The target is a carboxymuconolactone decarboxylase family protein from Pseudomonadota, possibly a single domain of it.

Target sequence: MTIAEDNWNLIKKFTNLTLEDIEKQFVQIFPDLANKIIDDIYGSAYRRKHISMKTRHLITIGIISAMGGCENQLQFQLKAALSLGITPEEIREAFIQVAVFAGNARAINSATIFHSILTEEKINND

Starting nanobody, numbered sequentially along the chain like the target: QVQLVESGGGLVQVGGSLRLSCVVSGSIFNIFLMGWYRQAPGKRREMVADITMSGYLEYAGSVKGRFTISRDNAKKTSYLQMNNVKPEDTGVYYCRLISDSEYWGQGTQVTVSS

Computed backbone of the complex, before any changes:
Amino acid sequence: MTIAEDNWNLIKKFTNLTLEDIEKQFVQIFPDLANKIIDDIYGSAYRRKHISMKTRHLITIGIISAMGGCENQLQFQLKAALSLGITPEEIREAFIQVAVFAGNARAINSATIFHSILTEEKINND
Amino acid sequence: QVQLVESGGGLVQVGGSLRLSCVVSGSIFNIFLMGWYRQAPGKRREMVADITMSGYLEYAGSVKGRFTISRDNAKKTSYLQMNNVKPEDTGVYYCRLISDSEYWGQGTQVTVSS
Repeated sequence: MTIAEDNWNLIKKFTNLTLEDIEKQFVQIFPDLANKIIDDIYGSAYRRKHISMKTRHLITIGIISAMGGCENQLQFQLKAALSLGITPEEIREAFIQVAVFAGNARAINSATIFHSILTEEKINND
Repeated sequence: QVQLVESGGGLVQVGGSLRLSCVVSGSIFNIFLMGWYRQAPGKRREMVADITMSGYLEYAGSVKGRFTISRDNAKKTSYLQMNNVKPEDTGVYYCRLISDSEYWGQGTQVTVSS
């Protein structure tokens, strides 16, 4: 386990996964890269104060949506957006920006993933 | 048609306690965030407390140590336990949730009297 405590305290706002789940599902795939990503995001970018965390995360959603080919990461970051208290209406506004500047195909693919997240049945945690 | 129904508001003495409840009625999907906001007369609505699906908690500085939010995911209910209340806690308390949309309750009045 190599995630710094301060980074973990921030990561908790973005996910309902346990520390063990993140270690198993993400860190153990490629530990050096995963630790770099965690430090870059939660140790650096998401600690900056010139824009709010919610505003920064909407920018993240727009970038990943426009890139395409990052569906697993987009799904994670859309769920994170909801946990941060970004509304579905605000997230759809990010998709509008994607439609205008990156194309309708990228926007509708992203909206389709988002719809499945919103209509997903909750997994029982017993 | 989804509705949020707050209960438990009313008159409470300074230093006393009150428990607010918010029940979701109607068909709804996952609730990613539940929270409580409040609005005093002549002031902007402000966040009081949030709780995520995983139980992560966030509080306004003015209520830390006095208020506790909790949620019952099976009953689709959130609770705000208000302890050691102060006159500045007076206001209308609104339940909020994030699911397939943002939803708000109609509000419940809390009045703190000396």

Every structure and binding outcome here comes from computational prediction, and none has been measured.

## Mutant 1: Y56D

Y56, in the nanobody's CDR2, rests against the target's helical residues K12 and K13. With aspartate in its place, predicted binding is weaker than for the starting design, which remains the parent.

D56 only grazes the two lysines, and the salt bridge from binder E58 to target K13 disappears. An acid may look like a natural partner for lysine, but the broad tyrosine ring probably suits their long hydrocarbon stems better than a short carboxylate does.

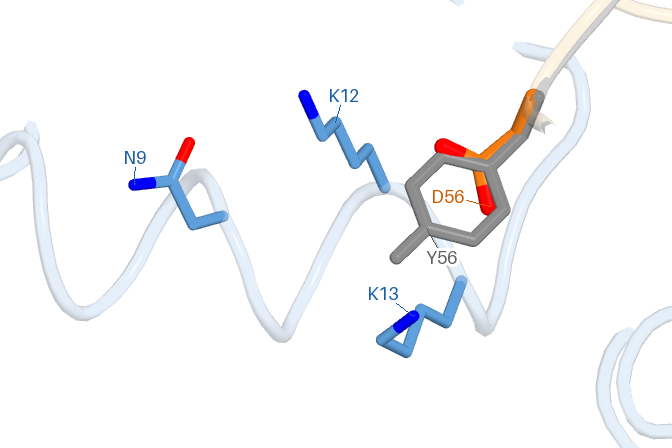
Y56D near target N9, K12 and K13, with the old side chain in gray, the new one in orange and target residues in blue. The close-ups each come from a single predicted structure, whose polar contacts are dashed; the text follows the consensus of the predictions, so the two can differ.

## Mutant 2: E58Q/R96L

E58 in CDR2 makes the salt bridge to target K13. R96 in CDR3 hydrogen-bonds to the backbone of target G85, but also lies near the like charge of target K54. The double mutant comes out far behind in the prediction and is dropped.

No reliable binding pose emerges. Glutamine lacks the charge for a salt bridge and leucine's side chain cannot hydrogen-bond, so either loss could matter, and this mutant cannot separate them.

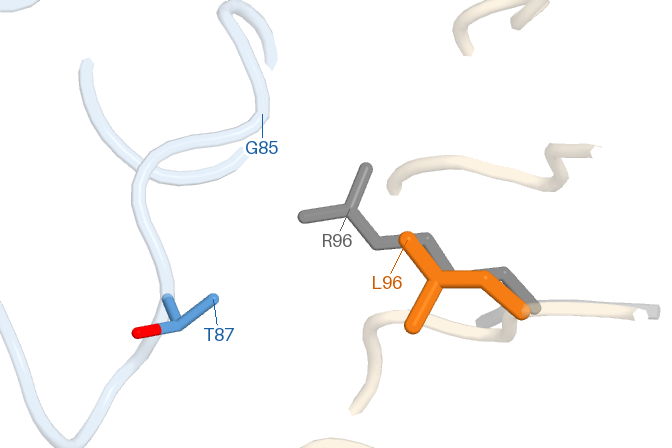
R96L beside target G85 and T87.

## Mutant 3: R96Q

Here R96 changes alone, giving up the arginine that bonds to target G85 and sits close to target K54. Predicted binding is essentially unchanged, and the parent stays.

Q96 makes no consistent contact with the target. Losing the hydrogen bond may be offset by relief of charge repulsion, or both may be minor. Arginine is evidently dispensable, which points to E58Q, the leucine itself or their combination as the trouble in mutant 2.

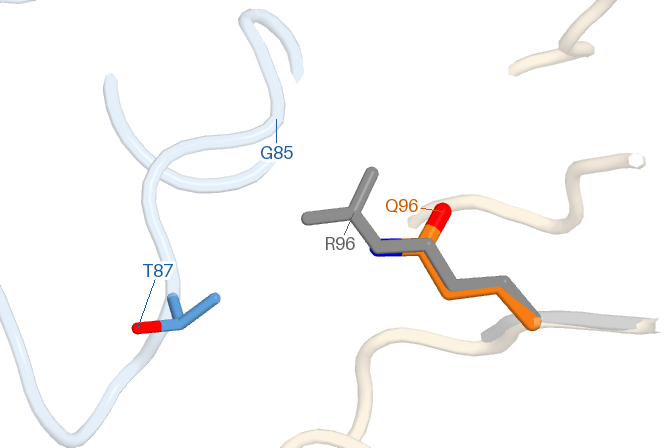
R96Q with target G85 and T87.

## Mutant 4: R96E/E102H

The charge of R96, the partner of target G85, is reversed, while E102, a CDR3 residue lying against target T87, becomes histidine. The calculation disfavors the pair, so neither is kept.

E96 finds no lasting partner despite the nearby target K54. H102 stays on T87 and gains a backbone hydrogen bond to target E89, but the whole pose shifts. Binder F29 and M53 pick up target E121 and N16, respectively, while binder F32 loses I117, Y56 loses K12 and E58 loses its salt bridge. The new contacts apparently do not repay the lost ones.

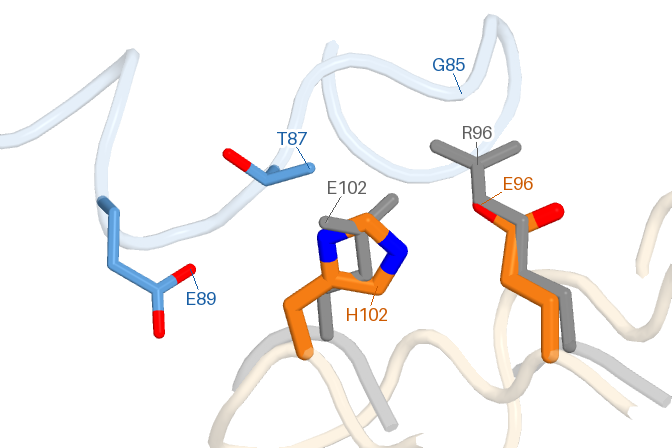
R96E/E102H near target G85, T87 and E89.

## Mutant 5: F29P

F29 in CDR1 leans on target L118 and T119, at the end of a helix. Proline here leaves predicted binding about level with the parent and is not carried forward.

P29 merely brushes L118. Since most of the contact can go at no evident cost, this phenylalanine is probably peripheral to the interface.

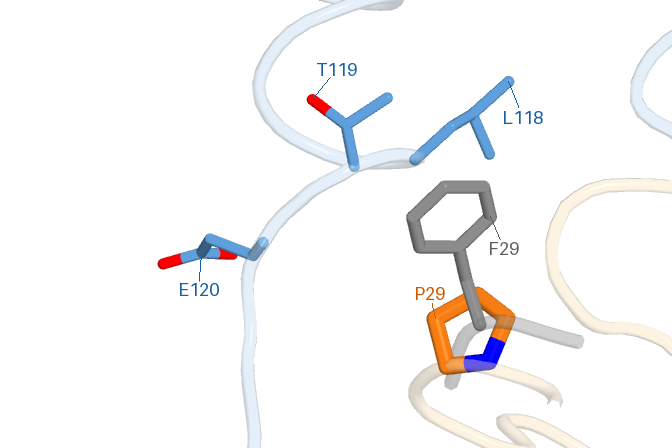
F29P next to target L118, T119 and E120.

## Mutant 6: F32I

F32, also in CDR1, sits against the hydrophobic target residues L82 and I117. The isoleucine mutant is predicted to bind much worse, and F32 stays.

The calculation cannot place this nanobody with confidence. Isoleucine is hydrophobic too, but it is shorter and branches near the backbone, so the site likely needs the reach and flat shape of a ring.

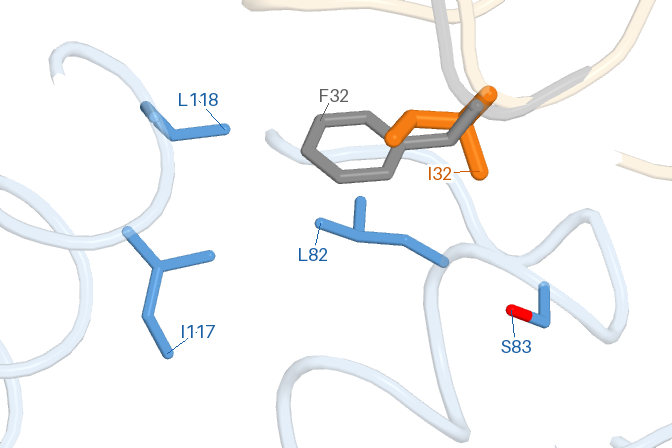
F32I among target L82, S83, I117 and L118.

## Mutant 7: I98D

I98 in CDR3 contacts target L82 and the loop residue T87. Aspartate is strongly disfavored by the calculation and is discarded.

There is no trustworthy pose to inspect. A reasonable inference is that covering L82 with a charged group both removes hydrophobic contact and strips water from a charge that gets little in return.

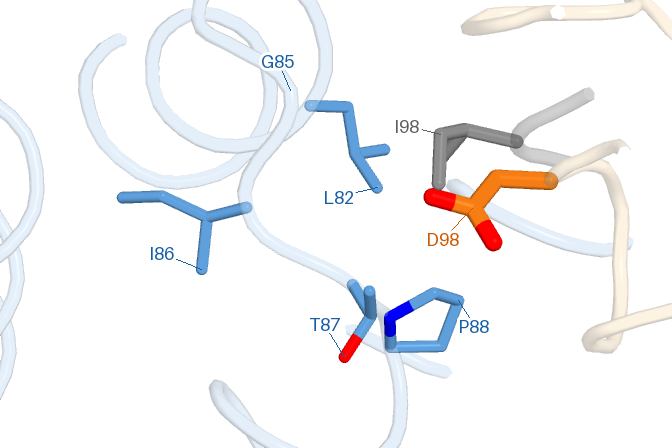
I98D beside target L82, G85, I86, T87 and P88.

## Mutant 8: F32K

This time lysine replaces the F32 ring that lies on target L82 and I117. Predicted binding is far weaker, leaving the parent in place.

Again no dependable pose forms. Lysine has length, but it is narrow and flexible and ends in a charge. Together with F32I, this suggests that the patch wants a large, flat, nonpolar partner.

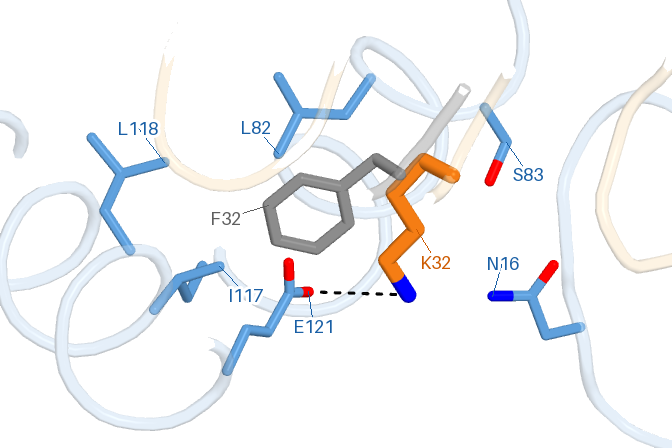
F32K with target N16, L82, S83, I117, L118 and E121.

## Mutant 9: L33P

L33 in CDR1 makes only light contact with target L82, S83 and G85. Proline is predicted to weaken binding greatly and is rejected.

The complex has no well-defined pose. Such faint leucine contacts hardly explain so large a loss. More likely, proline's restricted backbone and missing amide hydrogen distort this segment, including the neighboring F32.

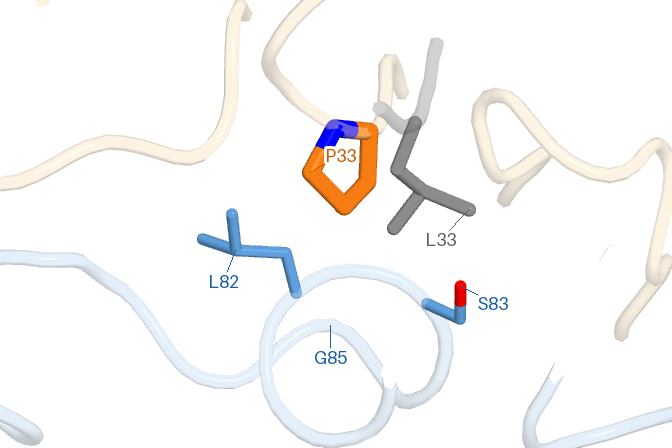
L33P near target L82, S83 and G85.

## Mutant 10: T52F

T52 in CDR2 scarcely reaches target S83. With phenylalanine here, the mutant comes out ahead in the prediction and becomes the new parent.

F52 lies against target K13, and its neighbors settle differently. Binder M53 now contacts target T15 and S83, and binder S54 trades its contact with N16 for a hydrogen bond to the backbone of K12. Binder F29 leaves target L118 and T119. The larger ring probably fills space that threonine left open, seating CDR2 more closely.

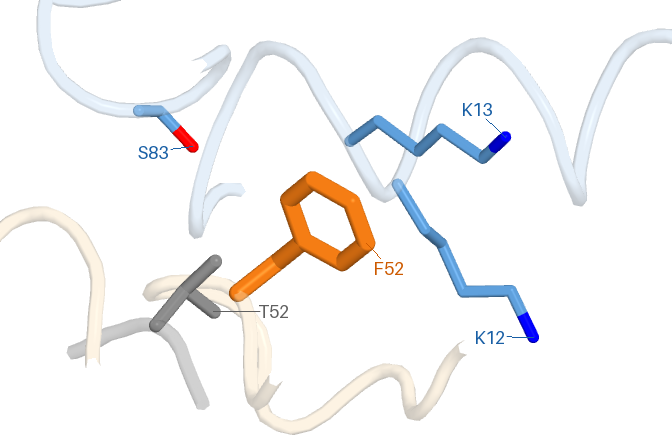
T52F with target K12, K13 and S83.

## Mutant 11: L57P

L57 sits in CDR2 between Y56 and E58 and has no persistent contact with the target. Proline is predicted to strengthen binding, so the parent now carries T52F/L57P.

P57 does not engage the target either, although binder F29 regains target T119. The contacts do not really explain the gain. One possibility is that proline stiffens the backbone between the residues that hold target K13.

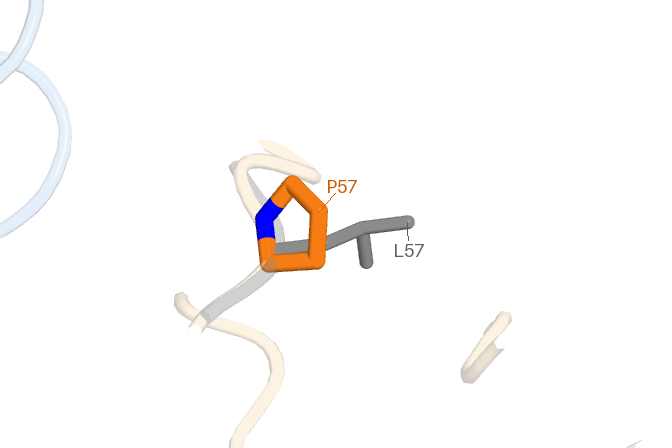
L57P, with no target residue close enough to be drawn.

## Mutant 12: Y56I/I98R

In this parent, Y56 covers target N9, K12 and K13, and I98 meets target L82 and T87. Changing both puts the mutant far behind in the prediction, and the parent is retained.

No convincing pose is found. Isoleucine offers less surface than tyrosine, and arginine brings a bulky charged group to a largely nonpolar spot. Both ideas fit the earlier aspartate mutants, but the blame cannot be divided.

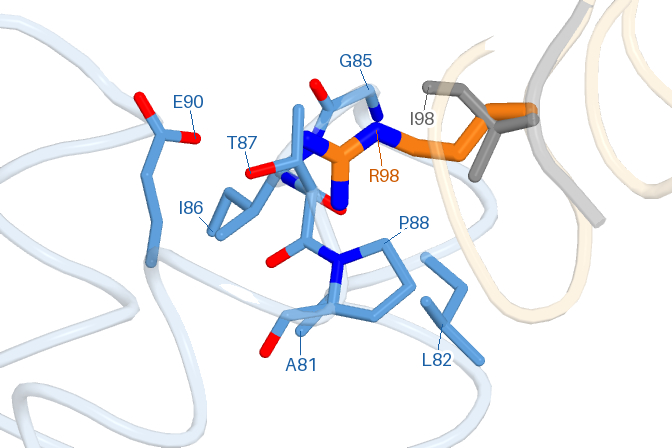
I98R, laid onto the parent's pose, near target A81, L82, G85, I86, T87, P88 and E90.

## Mutant 13: S99W/E102H

In CDR3, S99 skims target L82, P88 and L118, and E102 rests on target T87. This combination is predicted to bind much worse and is set aside.

W99 has the same slight contacts as serine and H102 remains on T87, so the contacts leave the loss unexplained. Tryptophan may be awkward for the loop to accommodate. E102H also appeared in the disfavored mutant 4, though neither mutant isolates it.

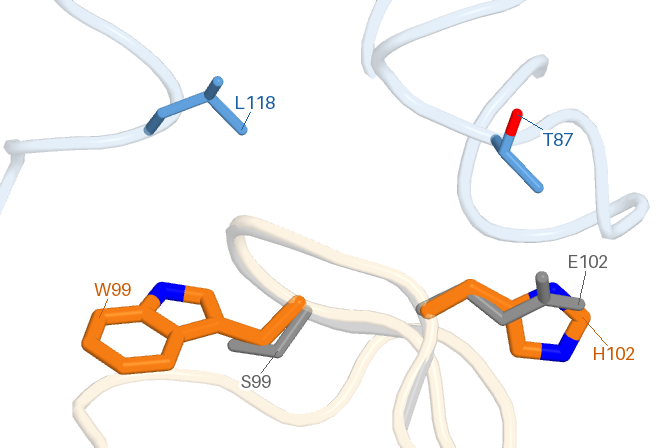
S99W/E102H with target T87 and L118.

## Mutant 14: L33N/S101G

L33 lies loosely along target L82, S83, L84 and G85. S101 in CDR3, which hydrogen-bonded to target E89 in the starting design, by now only grazes P88. The calculation favors this pair, and both mutations join T52F/L57P in the parent.

N33 hydrogen-bonds to the backbone of S83 and fits against G85, while G101 stays marginal at P88. Binder F52 adds target L84, and binder M53 adds target K79 and a backbone hydrogen bond to S83. A small amide plausibly suits the exposed backbone at this helix end better than leucine does, although glycine may contribute too.

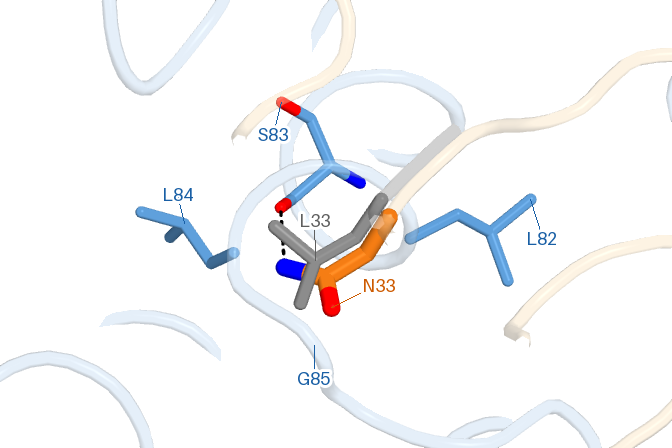
L33N beside target L82, S83, L84 and G85.

## Mutant 15: D100Y/G101S

D100 in CDR3 lightly touches target P88 and L118, and G101, which returns to serine here, is just within reach of P88. The prediction shows no real difference, so the parent stands.

Y100 settles on target L118 and T119, and S101 brushes P88 and E89. As with F29, a ring on this patch seems to be worth little. The result also hints that glycine is not essential at 101, unless the two mutations cancel.

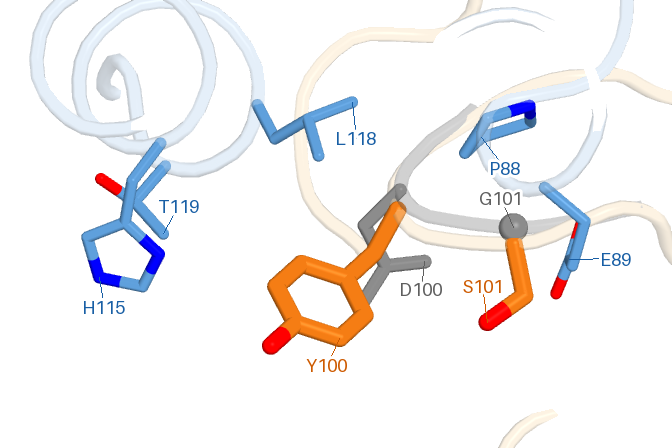
D100Y/G101S near target P88, E89, H115, L118 and T119.

## Mutant 16: I31A

I31 in CDR1 has no stable contact with the target. Trimming it to alanine leaves predicted binding about the same, and the mutation is not adopted.

A31 makes no regular contact either. Although it adjoins F32 and N33, this side chain seems to do little for the interface or for the loop's shape.

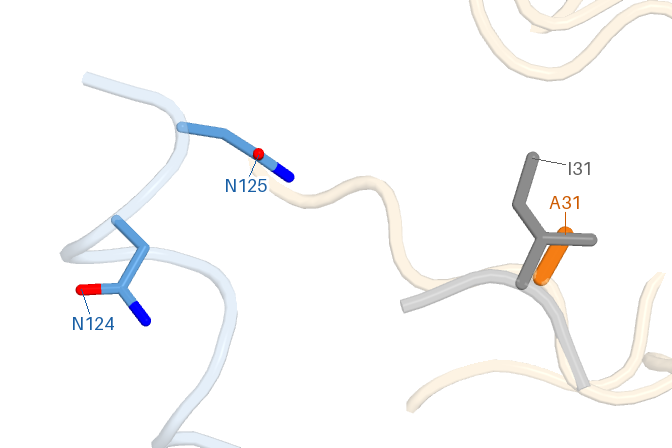
I31A with target N124 and N125.

## Mutant 17: F29S

F29 currently rests on target T119. The serine mutant comes out roughly even with the parent, which is kept.

S29 makes only glancing contact with target L118 and E120. This agrees with F29P and suggests that the contact F29 regained in mutant 11 was not the source of that improvement.

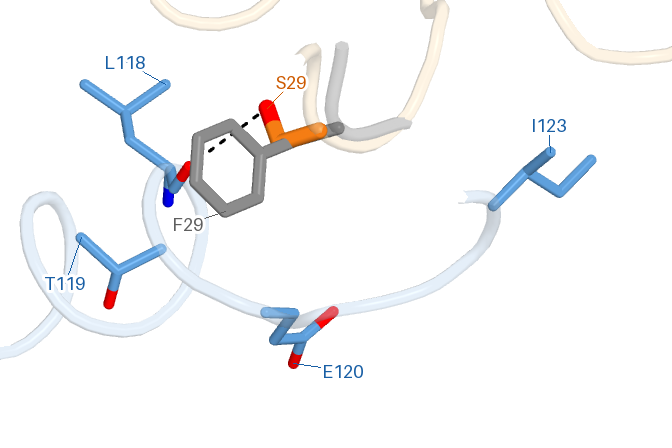
F29S beside target L118, T119, E120 and I123.

## Mutant 18: F29S/N30I

F29, on target T119, again becomes serine, now alongside a change to N30, which sits at the fringe of target I117, E120 and K122. Predicted binding is neither appreciably stronger nor weaker, and neither mutation is kept.

S29 contacts target K122 and I30 contacts target E121, while binder F32 loses I117. Gains and losses may balance, or contacts with this charged stretch near the target's C-terminus may simply count for little.

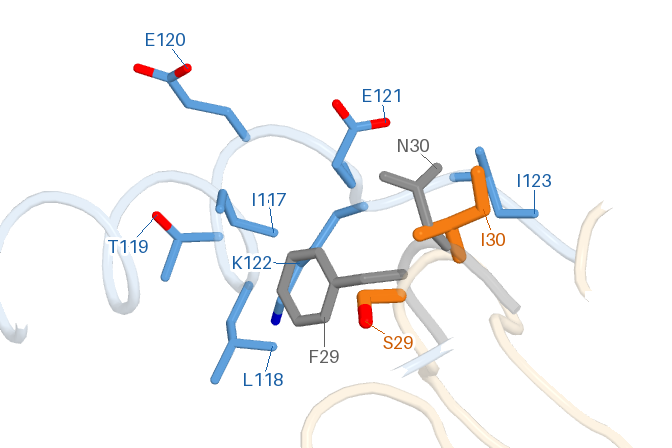
F29S/N30I along target I117, L118, T119, E120, E121, K122 and I123.

## The final design

The best design is mutant 14, which carries L33N/T52F/L57P/S101G. It is predicted to bind far better than the starting nanobody, and its interface is modelled with confidence.

Final sequence: QVQLVESGGGLVQVGGSLRLSCVVSGSIFNIFNMGWYRQAPGKRREMVADIFMSGYPEYAGSVKGRFTISRDNAKKTSYLQMNNVKPEDTGVYYCRLISDGEYWGQGTQVTVSS

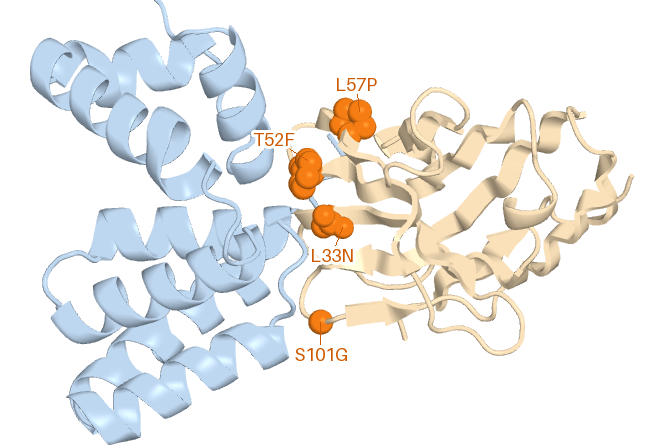
The whole final complex, with the target in pale blue, the binder in pale orange and the side chains that differ from the start as orange spheres.

## What this target wants

The predictions favor hydrophobic cover for target L82, supplied by the aromatic ring of binder F32, which also reaches I117, and by the nonpolar I98, which also meets G85 and T87. Beside them, a small polar side chain such as binder N33 can hydrogen-bond to the backbone of target S83, though it was only tested together with S101G.

Around target K12 and K13, the predictions favor rings at binder positions 52 and 56. In the modelled complex, binder E58 adds a salt bridge to K13, S54 bonds to the backbone of K12, and M53 spans target T15, K79 and S83. Proline at binder position 57 helps without touching the target.

Binder positions 29 and 31 tolerate smaller side chains, 96 accepts glutamine, and extra contact with target L118 through K122 brings no clear predicted gain. The calculations argue against isoleucine or lysine at binder position 32, proline at 33, and aspartate at 56 or 98. E58Q/R96L, R96E/E102H, Y56I/I98R and S99W/E102H are also disfavored, but as pairs, with no single mutation shown to be responsible.